# Nanobody variants against an Ig-like domain of cardiac myosin-binding protein C

A phenylalanine on a β-strand marks this site, its ring lying among small nonpolar residues and acidic side chains. The target is an Ig-like C2-type domain of human cardiac myosin-binding protein C, and the binder is a 117-residue nanobody. All structures and outcomes here are computed, and none has been checked by experiment.

Target sequence: STAFQKKLEPAYQVSKGHKIRLTVELADHDAEVKWLKNGQEIQMSGSKYIFESIGAKRTLTISQCSLADDAAYQCVVGGEKCSTELFVKEP

Starting nanobody: QLQLVESGGGLVQAGGSMRLSCAASGSIRNYWVGWHRQAPGKQRELVAAILEEVTLYDDSVKGRFTISRDNTKNTVYLQMNSLKVEDTAVYYCARRQLSSYPVVNYWGQGTQVTVSS

This is the structural model for those sequences.
Amino acid sequence: STAFQKKLEPAYQVSKGHKIRLTVELADHDAEVKWLKNGQEIQMSGSKYIFESIGAKRTLTISQCSLADDAAYQCVVGGEKCSTELFVKEP
Amino acid sequence: QLQLVESGGGLVQAGGSMRLSCAASGSIRNYWVGWHRQAPGKQRELVAAILEEVTLYDDSVKGRFTISRDNTKNTVYLQMNSLKVEDTAVYYCARRQLSSYPVVNYWGQGTQVTVSS
């Protein structure tokens, strides 16, 4: 199966205090996604995690990154997933 | 218990080259393994990391440093070219452990790199 037209990068890097956007492009622009942190579904919570859907693009924005955000992240579409690792660096 | 042993550090003149090695007592397949450095009075910072053929570099070392690996020897290398005085630091090898929160690394003991002008 090829649910992803474009997968997450293998890794992302962000400085502490900044935001980062993790974006995928789906083959089916109507498909719903789940975002996971270390295998656990991320709940939308104030301004910390923002989910966006525009056309075939699905984006997770993580605001004000700290060492607590240094983790593996996954995007799940149906039975497929892709994964990335976020490295948070000190300024 | 996983052990990481760094080697290859020492004194080098600015503009020179040096190659660091990190030998692991166990498999490094399917784990991010990387090099971090800590200069006196500064925080430990990521320099480069590798997962299979995928690499990640800090901007301060892009184009000068190259990370690579040899799975048959369970060893990761850092080739450092065009060295600058500001590259002086203790360099640590680390394997990422993602099963915990926050992320924890298994660390080596470190190897000193000193770049003289």

Numbering runs sequentially along each chain, without an antibody scheme. At the start, binder W32, L46, L56 and R96 surround that phenylalanine, target F87. R96 also forms salt bridges with target D70 and E85, while binder D58 pairs with target K89. Each trial is compared with the parent sequence, the best design so far.

Trial 1. V103E, in CDR3, ranks worse and is dropped. The valine rests against target D70, and with glutamate there the nanobody can no longer be placed reliably. Repulsion between the two carboxylates is the likely cause.

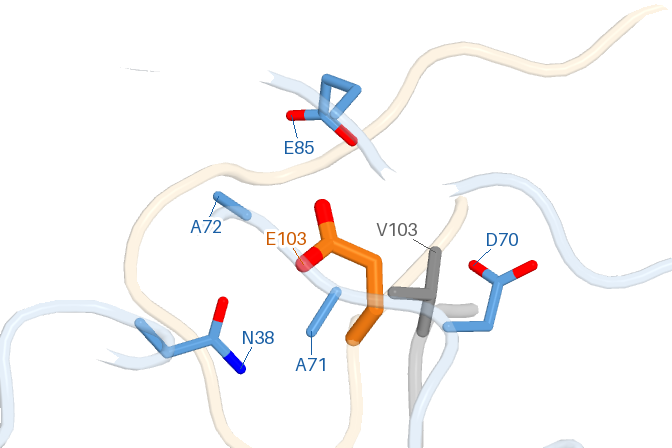
V103E near target D70, A71 and E85, with the old side chain gray, the new one orange and target residues blue. Only one of the repeated predictions is pictured each time, with dashes for its possible hydrogen bonds; the discussion ignores those that don't recur across predictions.

Trial 2. W32F in CDR1, L56I in CDR2 and V103I in CDR3 come out ahead in the prediction, and all enter the parent sequence. F32 keeps the tryptophan's contacts with target A11, E85 and F87. I56 reaches target A11 and Q13 as well as F87, and I103 trades target D70 for A71, A72 and E85. The nanobody shifts, bringing its A49 against F87 and handing the K89 salt bridge from binder D58 to D59. Broader nonpolar packing may explain the gain, but no single change can be credited.

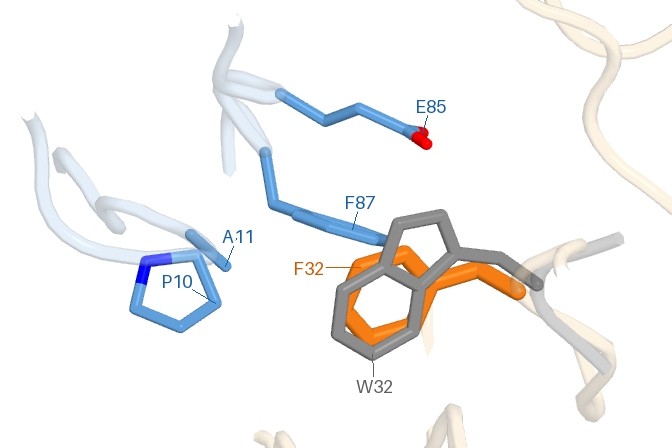
W32F among target P10, A11, E85 and F87.

Trial 3. R96L, in CDR3, is predicted to be severely damaging. The arginine bridges target D70 and E85, hydrogen-bonds to the backbone of target L86 and lies against F87. Leucine can supply none of the polar interactions, which probably explains why no dependable complex emerges.

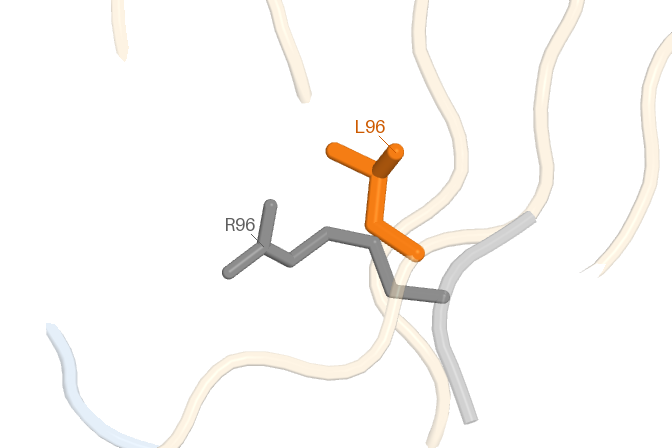
R96L, with the old binder laid onto the new pose and no target residue near enough to draw.

Trial 4. V54T and I56L in CDR2, with L98F in CDR3, are predicted to be tolerated, and the parent sequence stands. Threonine touches target P10 as valine does, while L56 holds target A11 and F87 but loses Q13. F98 adds target A71 to the leucine's contacts with A72 and E85, as binder I103 leaves A71 and meets target N38. The packing seems to be redistributed without net benefit.

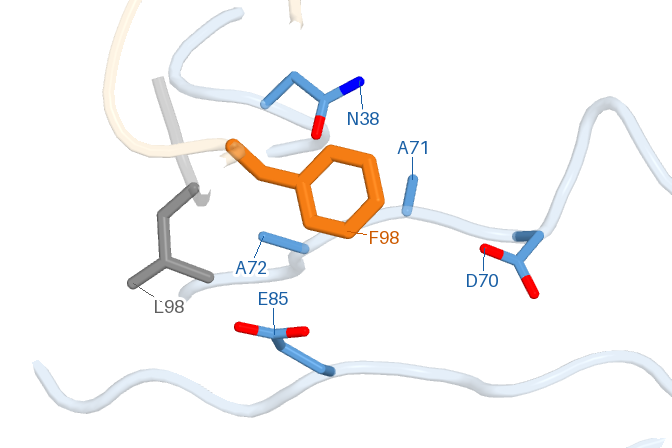
L98F near target N38, A71, A72 and E85.

Trial 5. R96Y, S100T and Y101S, all in CDR3, rank far worse. Binder S100 and Y101 only graze target N38, whereas R96 engages both D70 and E85. The variant has no trustworthy docking, and given trial 3, loss of the arginine is the leading suspect.

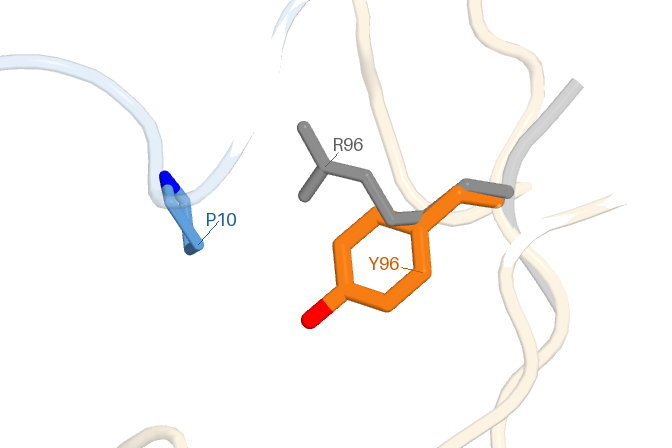
R96Y and target P10, with the old binder laid onto the new pose.

Trial 6. V54T, L98F and I103V come out level with the parent sequence and are not kept. T54 stays on target P10, F98 exchanges target E85 for N38 while keeping A72, and the shorter V103 retains only A71. Binder F32 and Y101 pick up target P10 and A68, respectively, perhaps offsetting the lost packing.

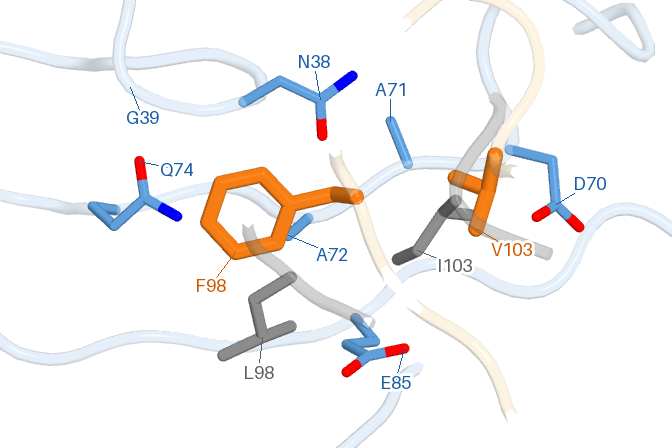
L98F and I103V near target N38, A71, A72 and E85.

Trial 7. P102R, in CDR3, ranks about the same, so the parent sequence stays. The proline has no lasting contact, and the arginine merely brushes target N38. Binder L98 now meets N38, Y101 makes a backbone hydrogen bond to it, and framework Q43 reaches target E90. These gains may be cancelled by the loss of the binder's A49, I56 and D59 contacts with target F87, Q13 and K89, respectively.

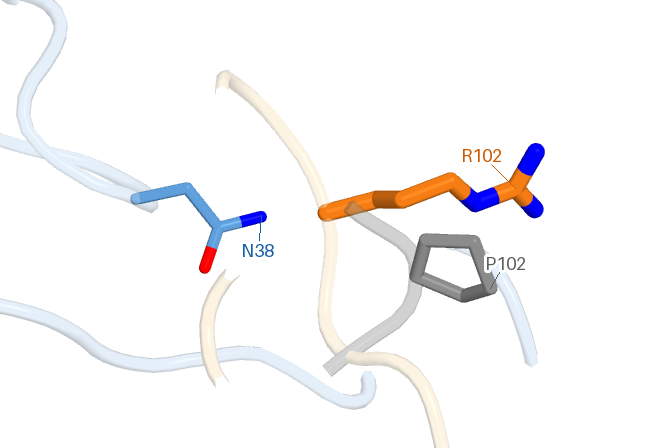
P102R beside target N38.

Trial 8. V54T, S100G and P102R together are predicted to be advantageous and are carried forward. T54 keeps target P10, and binder positions 100 and 102 only skim target N38. The L98 and Y101 contacts with N38 from trial 7 return, this time without that trial's losses. Glycine might let CDR3 settle with less strain, although its effect is not isolated.

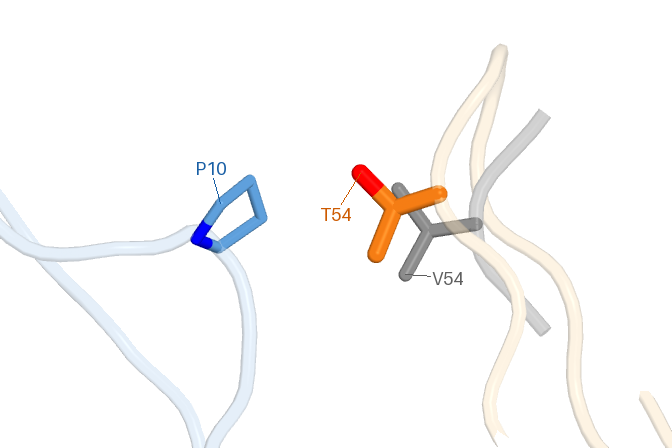
V54T beside target P10.

Trial 9. A49M and I56H in CDR2, with I103L, leave the ranking essentially unchanged and are set aside. Methionine lies against target F87, which the alanine now scarcely reaches. H56 hydrogen-bonds to target Q13 but gives up A11, and L103 adds target E85 to A71. Binder R96 loses its hydrogen bond to target L86, so the added contacts may come at a price.

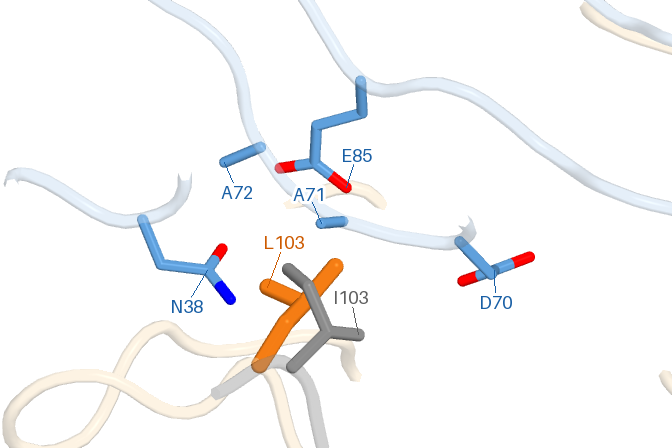
I103L near target D70, A71, A72 and E85.

Trial 10. I56L alone is predicted to be tolerated, with isoleucine remaining in the parent sequence. Both isomers touch target A11, Q13 and F87, suggesting that this patch cares little where the side chain branches.

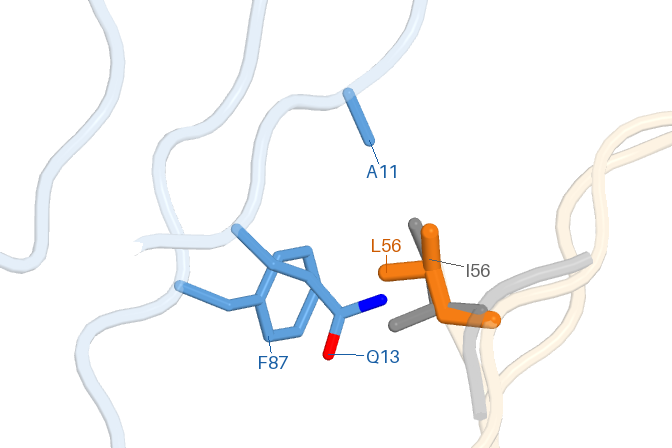
I56L with target A11, Q13 and F87.

Trial 11. S99G, in CDR3, makes no appreciable difference to the prediction and is not adopted. Neither residue has a persistent contact with the target, and any added flexibility brings no evident reward.

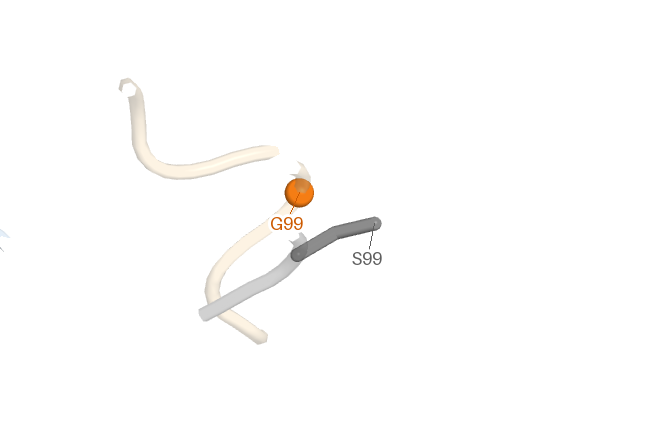
S99G, with no target residue close enough to show.

Trial 12. F32W, E53D in CDR2 and Y101G come out behind in the prediction. Tryptophan keeps the phenylalanine's partners and adds target P10, binder position 53 stays out of the interface, and G101 preserves the backbone hydrogen bond to target N38. The framework gains contacts with target E90, and target K89 switches from binder D59 to D58. These contacts do not explain the decline.

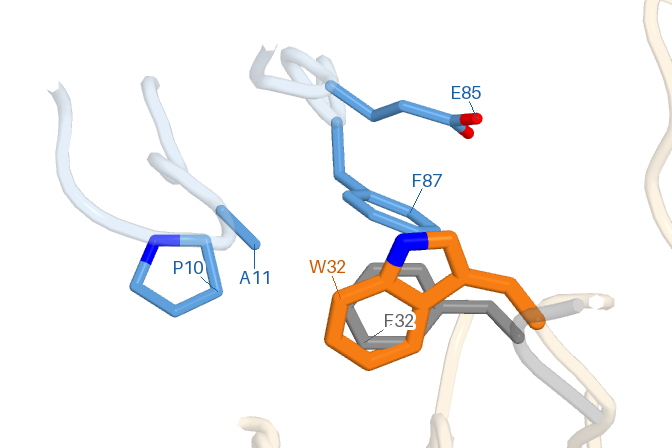
F32W among target P10, A11, E85 and F87.

Trial 13. I56M, R96W and I103V rank far worse, leaving the nanobody's position uncertain. In the parent sequence the two isoleucines provide nonpolar packing, while R96 pairs with target D70 and E85. Tryptophan offers bulk without the charge, a plausible cause, though the other changes may contribute.

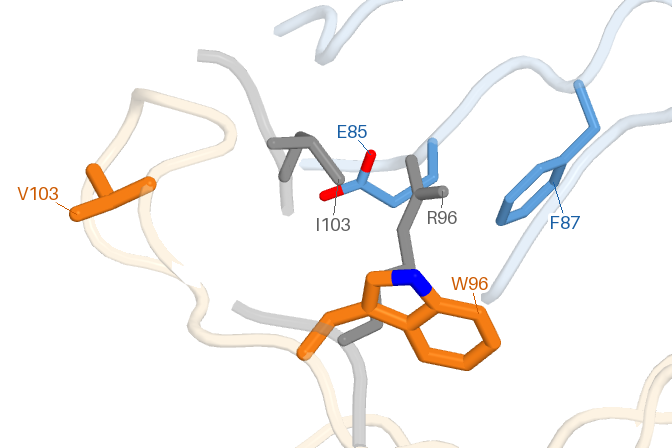
R96W and I103V with target E85 and F87, the old binder laid onto the new pose.

Trial 14. L51R, in CDR2, ranks better and joins the parent sequence. The leucine makes no consistent contact, whereas arginine forms a salt bridge with target E85, already a partner of binder R96. The gain belongs to this one change, and it probably comes from bringing a long, positive side chain within reach of the acidic patch.

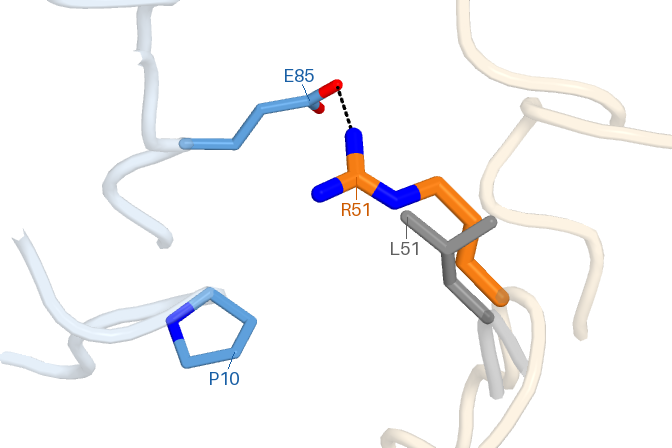
L51R with target P10 and E85.

Trial 15. F32H, I56Y and R96K are predicted to be heavily damaging, and no credible binding arrangement remains. All three original residues touch target F87. Lysine keeps the charge but lacks arginine's broad array of hydrogen-bond donors, histidine is more polar than phenylalanine, and tyrosine is bulkier than isoleucine. Any of these could be responsible.

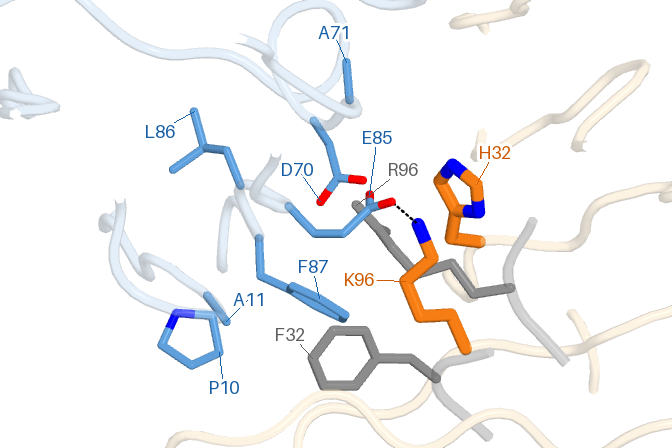
R96K and F32H near target D70, E85, L86 and F87.

Trial 16. F32Y, T54Y and R102H rank alongside the parent sequence, which is retained. Y32 loses target A11 but keeps E85 and F87 and hydrogen-bonds to the P10 backbone. Y54 still covers target P10, and H102, like the arginine, hardly meets N38. Binder R51 loses its salt bridge to E85, which the new hydrogen bond may offset.

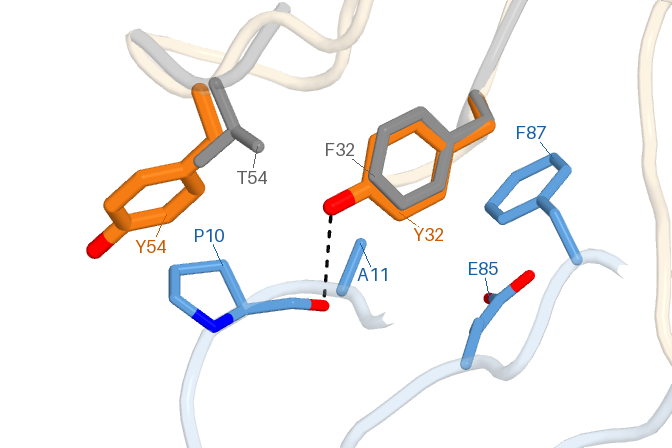
F32Y and T54Y with target P10, A11, E85 and F87.

Trial 17. Y31H in CDR1, R51N and Y101F are predicted to be tolerated but are not taken up. Binder position 31 stays clear of the target. F101 keeps both the backbone hydrogen bond to target N38 and the tyrosine's contact with Q40, so the hydroxyl looks dispensable. N51 gives up target E85 and R96 loses its bond to target L86, while binder A49 and E53 gain target F87 and P10. The second salt bridge to E85 thus appears replaceable.

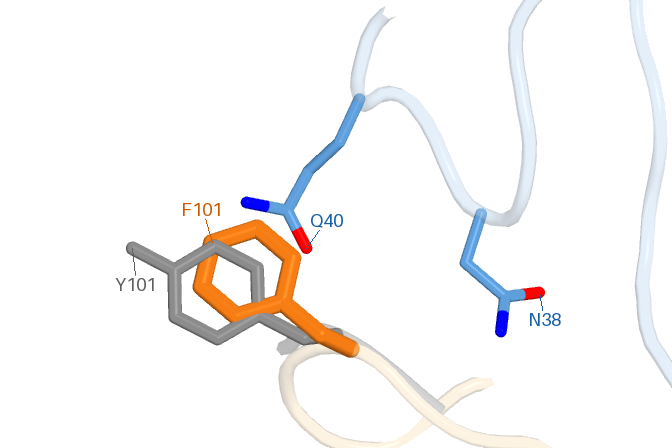
Y101F beside target N38 and Q40.

Trial 18. F32I, Y101S and R102S come out far behind in the prediction, with no well-defined complex. They remove one ring from target A11, E85 and F87 and another from Q40, along with a positive charge. Lost aromatic packing is a reasonable guess, and keeping binder R96 is evidently not enough.

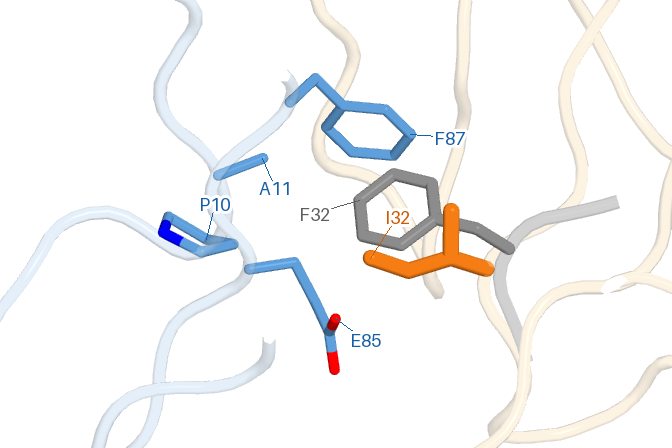
F32I with target P10, A11, E85 and F87.

Trial 19. R51V, L98E and Y101D rank far worse, and the docking is again unresolved. The arginine that pairs with target E85 is gone, and two carboxylates replace side chains that lie on target N38 and Q40. Such a swing toward negative charge probably sits badly with the acidic site.

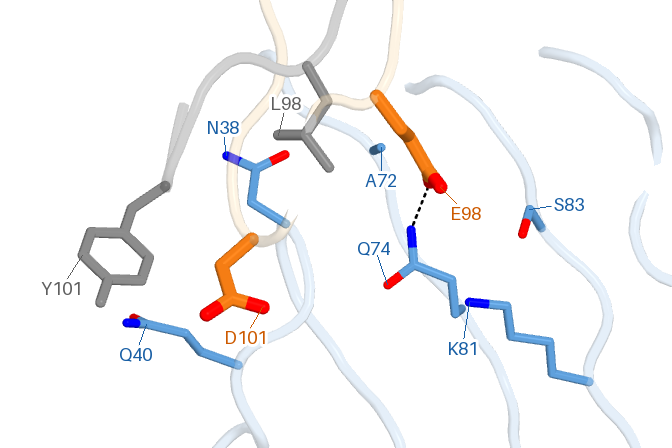
L98E and Y101D with target N38, Q40, A72, Q74, K81 and S83.

The best design overall is the parent sequence established in trial 14, carrying W32F, L51R, V54T, L56I, S100G, P102R and V103I. It ranks far better than the start, though its interface is predicted with only moderate confidence.

Final nanobody: QLQLVESGGGLVQAGGSMRLSCAASGSIRNYFVGWHRQAPGKQRELVAAIREETTIYDDSVKGRFTISRDNTKNTVYLQMNSLKVEDTAVYYCARRQLSGYRIVNYWGQGTQVTVSS

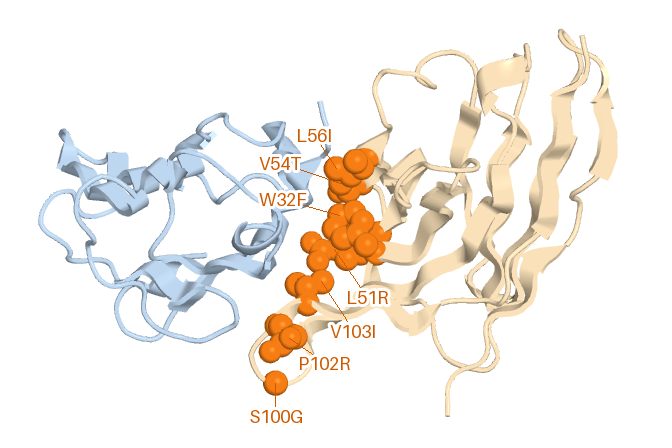
The final complex, with the target pale blue, the binder pale orange and side chains that differ from the start as orange spheres.

Above all, the predictions favor arginine at binder position 96, where one side chain engages target D70, E85, F87 and the L86 backbone. Around F87 they favor an aromatic ring at binder position 32, with phenylalanine in the best design and tyrosine tolerated in combination, and isoleucine or leucine at 56. Framework L46, never varied, completes that cluster. A second arginine at 51, facing target E85, is predicted to help, although some variants hold level without its salt bridge.

At the edges, the predictions favor nonpolar side chains at binder positions 98 and 103, near target N38 and A71, and a ring at 101 against Q40, while positions 54, 99 and 102 allow more variety. They argue against replacing R96, against placing acidic residues on the contacting face of CDR3 and, less certainly, against removing the rings at 32 and 101 together.